# Mutations at the interface of a minibinder and a TetR family regulator

The surface covered by the binder was largely helical, with a patch of alanine, glycine and leucine flanked by charged residues and loops. It belonged to a TetR family transcriptional regulator from Paracoccaceae, and a 72-residue minibinder met it mainly through its second and third helices. All structures and binding outcomes described here were computed, not measured.

Target sequence: MSRPRSVPDAKVMSVVRKLLASGGERAASFAAVSQAAGLAGSSLVQRYGSRQGMVRAALVDGWSDLMARTEAAAGAAPRGAKGGTGFLKQLERGGGDLIALLAPRQRDPALRDLAEGWRARVEAELALRIGTGEGQKPARARDAATLAFAAWLGRLLWQQAGPGGATGLKLKTIVRGRG

Starting binder: MEMEELLEKLFRLIRKYREKHGDNSDDAEFFGSVFYSIEALFGGDFDSIDKSRRKRLIKIMKRIIKYLKKKL

Here is the predicted structure of the unmutated complex.
Amino acid sequence: MSRPRSVPDAKVMSVVRKLLASGGERAASFAAVSQAAGLAGSSLVQRYGSRQGMVRAALVDGWSDLMARTEAAAGAAPRGAKGGTGFLKQLERGGGDLIALLAPRQRDPALRDLAEGWRARVEAELALRIGTGEGQKPARARDAATLAFAAWLGRLLWQQAGPGGATGLKLKTIVRGRG
Amino acid sequence: MEMEELLEKLFRLIRKYREKHGDNSDDAEFFGSVFYSIEALFGGDFDSIDKSRRKRLIKIMKRIIKYLKKKL
Repeated sequence: MSRPRSVPDAKVMSVVRKLLASGGERAASFAAVSQAAGLAGSSLVQRYGSRQGMVRAALVDGWSDLMARTEAAAGAAPRGAKGGTGFLKQLERGGGDLIALLAPRQRDPALRDLAEGWRARVEAELALRIGTGEGQKPARARDAATLAFAAWLGRLLWQQAGPGGATGLKLKTIVRGRG
Repeated sequence: MEMEELLEKLFRLIRKYREKHGDNSDDAEFFGSVFYSIEALFGGDFDSIDKSRRKRLIKIMKRIIKYLKKKL
């Protein structure tokens, strides 16, 4: 690069993801992104090659952002069940459209790997907090974390999916587990 | 396909459990949420799950099914 970029890639990627979340893949045209990000369409073509390339880059950046937010939430959350609850609460507050990140992974192995990496990190952080204080064996903690993640993700996706996304399932119940 | 069969069985048991014990019971909400996430993440592509993770999910689902059958 012989010149600095006046609109950072991260800003463009955020704009693309917002458009994907509000109107699907068709909403993230070069024209729409140009208007929202304040960057000429020719510059978008130069940076990303194609509309599909731009969308893919935005999804990759979205997973990177989500992982960074997960790491930050883990760093702020103490061990124990209360810390596990706080960890999940912080992830929910981070925003973003998880459905928009997850849906494309079925057709893109690289996005699938990023999603699985994120899941594995969340489960690992939950296992540390579910397993502390009780002397639980690591395998029991991992099983509990797998179940907690599944229940939590279902709660999160339900809350994001439609009007009245209320659920009675509390984060405390998720961390303690059922069955 | 063992994963698909277990998910179908889990769905039917959750529905029967809700009919008997109510939609808003803690178990109905918890296990309904588990079912929803597994379907949303892996429906139609269970072979893409890492082998170790798939084995763990199968074990967990079998345990849930046994638990729900006892509560019916």

Below, residues numbered up to 72 are the binder's, and higher numbers are the target's. Each variant was made from, and compared with, the best design so far, which changed only where stated.

## Val34Asn

Val34, in helix 2, rested against the target's Leu147, Ala150 and Ala151. The sequence containing Val34Asn was predicted to bind far more loosely. No reliable pose emerged, probably because this nonpolar patch offered a buried amide little to hydrogen-bond with.

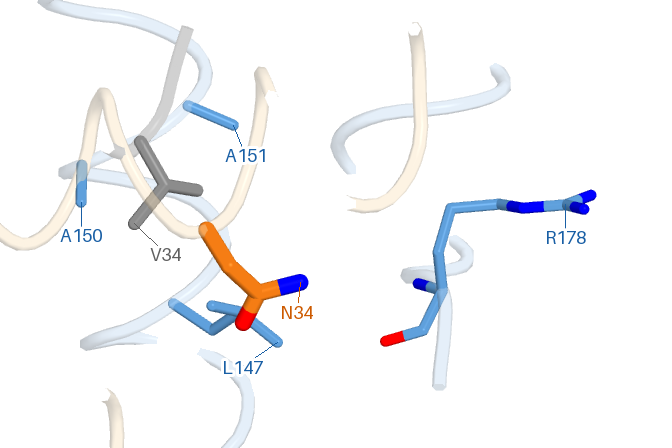
Val34Asn laid onto the earlier design's pose near Leu147, Ala150, Ala151 and Arg178, with the old side chain gray, the new one orange and target residues blue. Dashes in these pictures mark polar contacts in a single prediction; only those that persist from model to model count as bonds in the text.

## Ile60Val

Ile60, in helix 3, touched Asp143 and Thr146. The predicted verdict on Ile60Val was a gain, and it became the best design so far. Valine kept Asp143 and exchanged Thr146 for Leu147, suggesting that a shorter branched side chain fitted better.

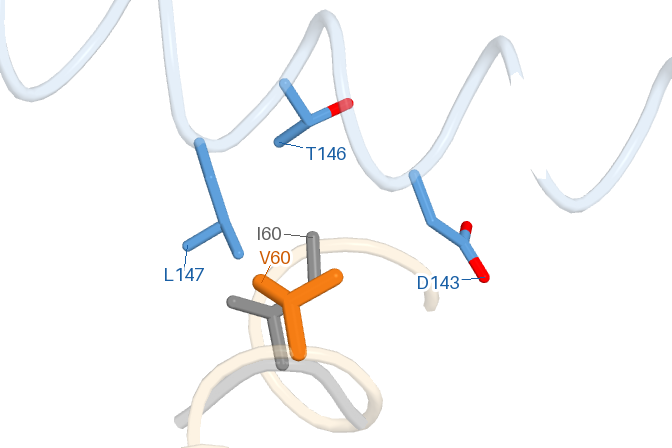
Ile60Val with target Asp143, Thr146 and Leu147.

## Asp26Ala/Val34Ala/Tyr67Asp

Asp26 formed salt bridges with Arg176 and Arg178, Val34 occupied the nonpolar patch, and Tyr67 lay against Gly179. In the prediction, this variant behaved as a severely compromised binder. Without a dependable pose, the loss could not be traced to one mutation.

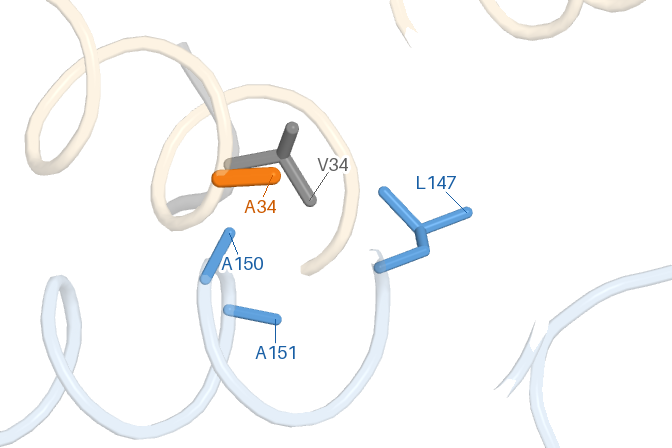
Val34Ala with target Leu147, Ala150 and Ala151.

## Arg53Tyr

Arg53, in helix 3, paired with Glu123 but sat beside the similarly charged Arg119. In a word, the prediction for Arg53Tyr was "better", and it was carried forward. Tyrosine contacted Arg119, Glu123 and Thr146 and hydrogen-bonded to Glu123, plausibly relieving repulsion while adding packing.

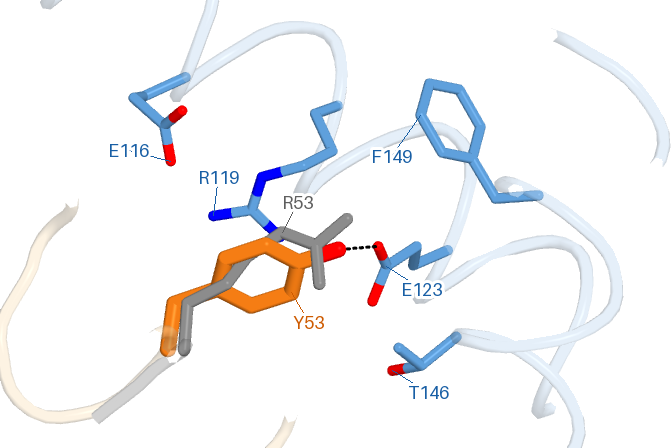
Arg53Tyr with target Arg119, Glu123 and Thr146.

## Glu29Leu/Val34Ala/Ala40Tyr

In helix 2, Glu29 touched Gly168 and hydrogen-bonded to the Leu169 backbone, Val34 met the nonpolar patch, and Ala40 only grazed Gln106 and Leu157. The sequence containing these mutations was predicted to bind more tightly, and all three were retained.

Leu29 lay along Gly168 and Leu169, while Ala34 kept Ala150 and Ala151. Tyr40 reached Leu102 and Leu157, with a backbone hydrogen bond to Arg105. Its ring may have filled vacant space, although no mutation was isolated. Ala34 was evidently tolerable in this setting.

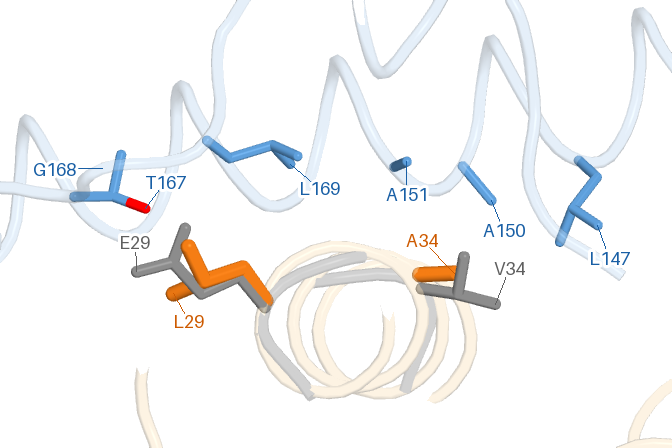
Glu29Leu and Val34Ala with target Ala150, Ala151, Gly168 and Leu169.

## Tyr67Phe

Tyr67, late in helix 3, covered Gly179. The computed verdict on Tyr67Phe was neutral. Phenylalanine preserved the contact, so the hydroxyl appeared dispensable.

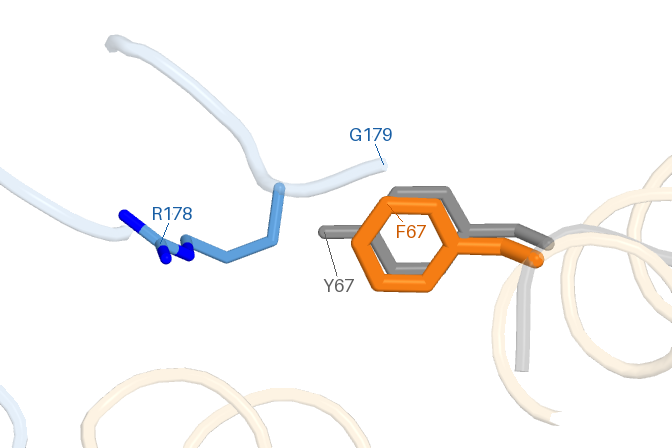
Tyr67Phe with target Arg178 and Gly179.

## Val60Thr

Val60 sat against Asp143 and Leu147. Val60Thr behaved in the model as a binder equivalent to the best design so far. Threonine retained only Leu147, and two salt bridges elsewhere disappeared, but its valine-like shape may have sufficed.

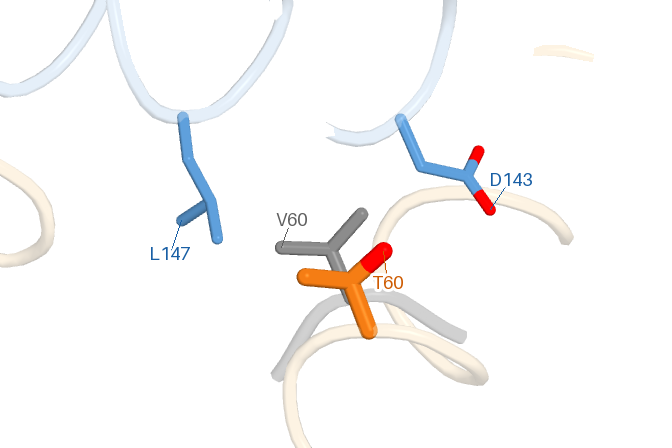
Val60Thr with target Asp143 and Leu147.

## Leu29Arg/Ser33Ala/Tyr53Phe

Leu29 touched Gly168 and Leu169, Ser33 faced Ala151 and Gly154, and Tyr53 hydrogen-bonded to Glu123. The predicted effect was best summarized as neutral. Arg29 added a hydrogen bond to the Gly168 backbone, Ala33 kept both neighbours, and Phe53 held Arg119 and Thr146 but lost Glu123. Unless the changes offset one another, the ring at 53 mattered more than its hydroxyl.

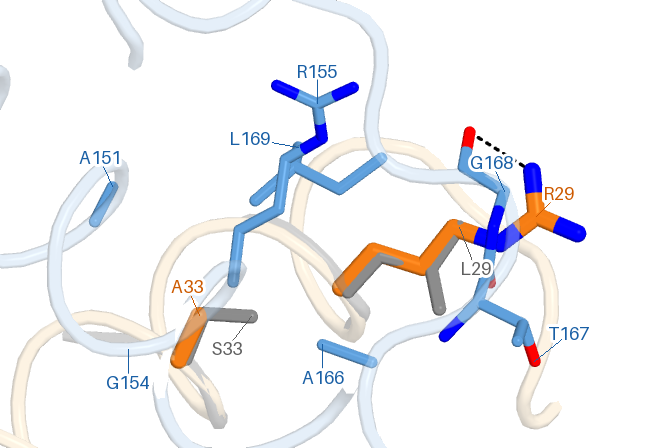
Ser33Ala and Leu29Arg with target Ala151, Gly154, Gly168 and Leu169.

## Leu29Gly/Ala34Tyr/Tyr67Thr

Leu29 lay on the target loop at Gly168 and Leu169, Ala34 on Ala150 and Ala151, and Tyr67 on Gly179. The sequence containing these mutations was expected to bind much more loosely. Gly29 and Thr67 scarcely reached the target, while Tyr34 touched Leu147 and Ala150. Crowding at 34, a helix destabilized by glycine, or the missing ring at 67 could each have contributed.

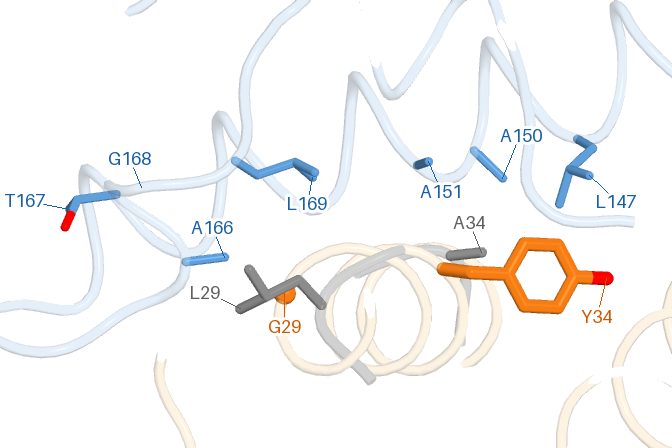
Ala34Tyr and Leu29Gly with target Leu147, Ala150, Ala151 and Leu169.

## Ser37Asn/Ser48Glu/Arg56Ile

Ser37 hydrogen-bonded to the Ala150 backbone, and the loop residue Ser48 brushed Arg112. Arg56, beside Arg142, formed a salt bridge with Glu123 and a hydrogen bond with Thr146. The predicted verdict was a large loss.

Asn37 kept its hydrogen bond but shifted its packing from Ala150 to Gly154, and Glu48 paired with Arg112. Ile56 still touched Arg142 and Thr146 but made neither polar bond. Those missing bonds or the added bulk at 37 were plausible causes.

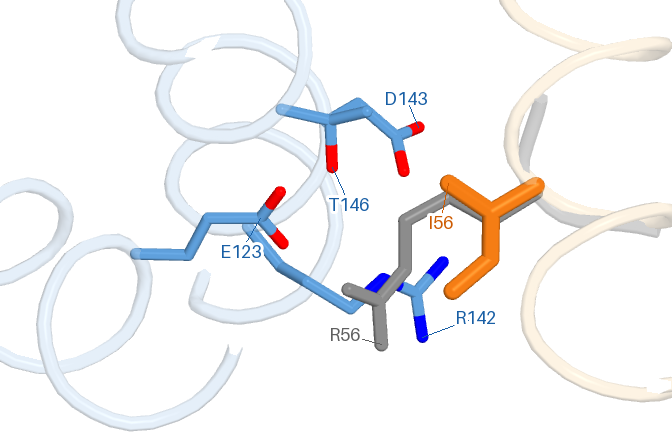
Arg56Ile with target Glu123, Arg142 and Thr146.

## Leu29Ile/Phe42Met/Arg63Lys

Leu29 contacted Gly168 and Leu169, Phe42 in helix 2 leaned on Glu116, and Arg63 in helix 3 paired with Asp143. The variant was modelled as a compromised binder. Lys63 preserved the salt bridge, but Ile29 kept only Leu169 and Met42 found no stable partner. Losing the ring at 42 was one possible explanation.

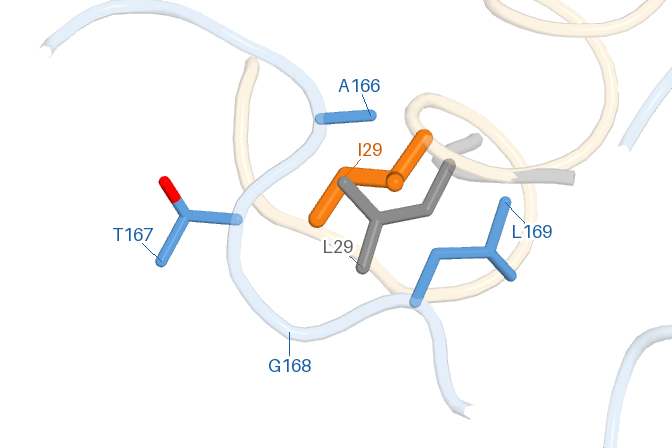
Leu29Ile with target Gly168 and Leu169.

## Asp26Lys/Tyr36Leu/Ser48Ala

Asp26 paired with Arg178, Tyr36 covered Leu157 and Trp158, and Ser48 lay just within reach of Arg112. In a word, the predicted result was neutral. Leu36 kept both hydrophobic partners, and Ala48 made no lasting contact. Lys26 placed a positive charge beside Arg178, suggesting that the original salt bridge was not essential.

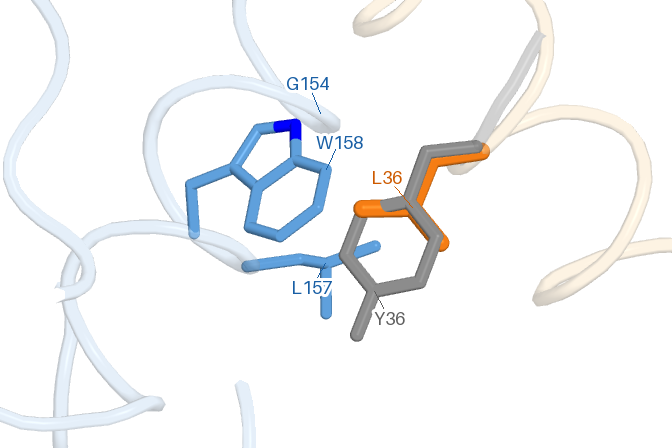
Tyr36Leu with target Leu157 and Trp158.

## Phe30Leu

Phe30, in helix 2, nestled among Leu147, Ala151, Leu169, Ile174, Gly177 and Arg178. The sequence containing Phe30Leu was predicted to bind about as tightly. Leucine lost Leu147 and Ala151, but the binder's Phe31 now reached Leu147 and perhaps compensated.

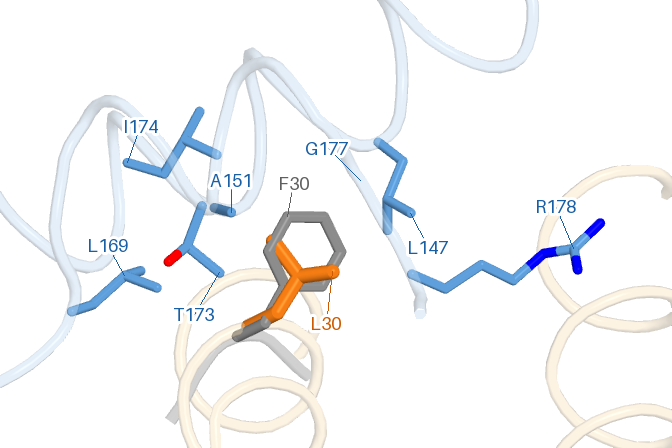
Phe30Leu with target Leu147, Ala151, Leu169, Ile174 and Arg178.

## Asp26Glu

Asp26, early in helix 2, formed a salt bridge with Arg178. The computed verdict on Asp26Glu was again neutral. Glutamate additionally paired with Arg176 and hydrogen-bonded to Thr173, while Arg63 lost Asp143. Charge pairs at this edge seemed to count for little, possibly because water competed for them.

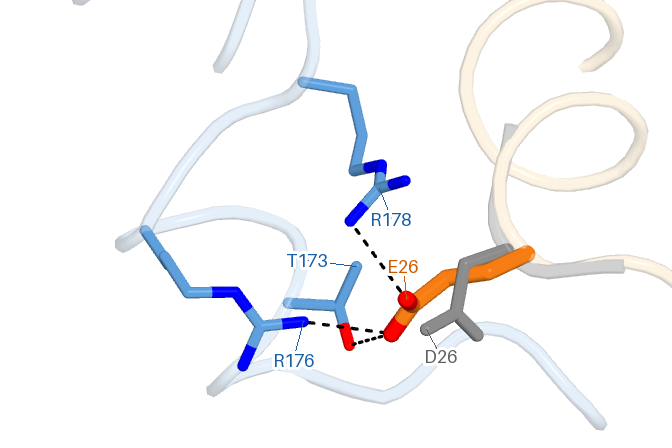
Asp26Glu with target Thr173, Arg176 and Arg178.

## Leu29Ala

Leu29 spanned Gly168 and Leu169. Leu29Ala behaved as an equivalent binder in the prediction. Alanine touched only Leu169, implying that a large side chain was unnecessary and that the lost Gly168 contact did not itself explain the Ile29 variant's decline.

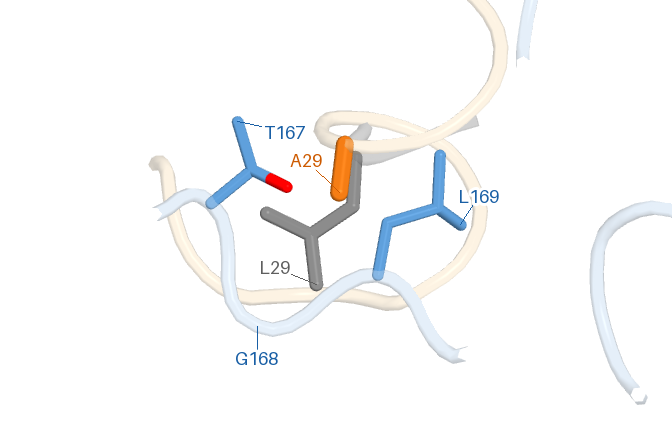
Leu29Ala with target Gly168 and Leu169.

## Phe31Arg/Tyr40Trp/Ser48Glu

Phe31 rested on Arg178, Tyr40 on Leu102 and Leu157, and Ser48 lightly on Arg112. The prediction could be summed up as "much worse". Arg31 hydrogen-bonded to the Arg178 backbone, Trp40 additionally reached Ile99 and Ala103, and Glu48 paired with Arg112. These new contacts did not explain the loss, though a positive charge near Arg178 or an oversized ring may have contributed. Glu48 appeared in two much weaker predicted binders but was never tested alone.

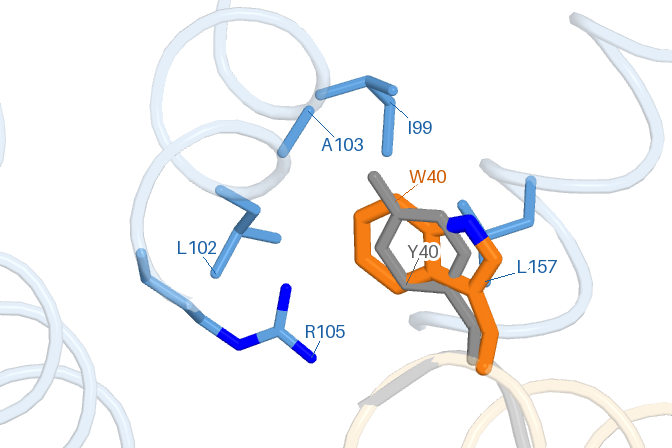
Tyr40Trp with target Ile99, Leu102, Ala103, Arg105 and Leu157.

## What the target favored

The best design overall carried Glu29Leu/Val34Ala/Ala40Tyr/Arg53Tyr/Ile60Val. It had a confidently modelled interface and was predicted to bind far better than the starting design.

Final binder: MEMEELLEKLFRLIRKYREKHGDNSDDALFFGSAFYSIEYLFGGDFDSIDKSYRKRLIKVMKRIIKYLKKKL

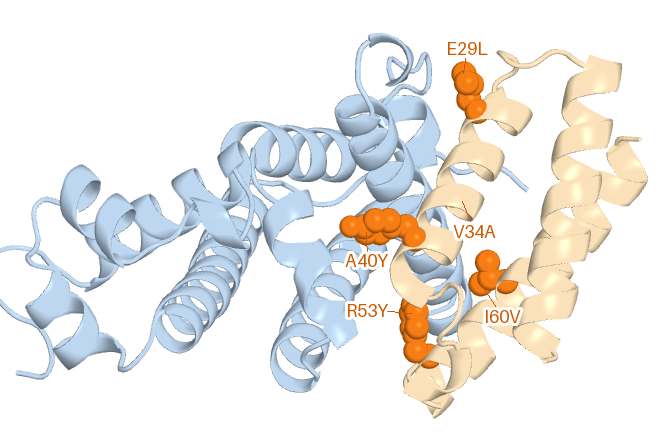
The final complex, with the target pale blue, the binder pale orange and the side chains that differ from the start as orange spheres.

Along helix 2, the predictions favored close, mostly nonpolar packing: alanine or valine at 34 against Ala150 and Ala151, serine or alanine at 33, and phenylalanine or leucine at 30. Tyrosine or leucine served at 36, and tyrosine at 40 belonged to an improved combination. Positions 26 and 29 were comparatively permissive.

Along helix 3, they favored an aromatic ring over arginine at 53, beside Arg119, and a short branched residue at 60, against Leu147. Either tyrosine or phenylalanine suited 67.

The clearest mutation to avoid was asparagine at 34. Evidence from combinations alone also supported keeping Phe31, Ser37, Phe42, Arg56 and the ring at 67, and avoiding glycine at 29, tyrosine at 34, tryptophan at 40 and glutamate at 48. Additional salt bridges at the margins did not reliably improve predicted binding.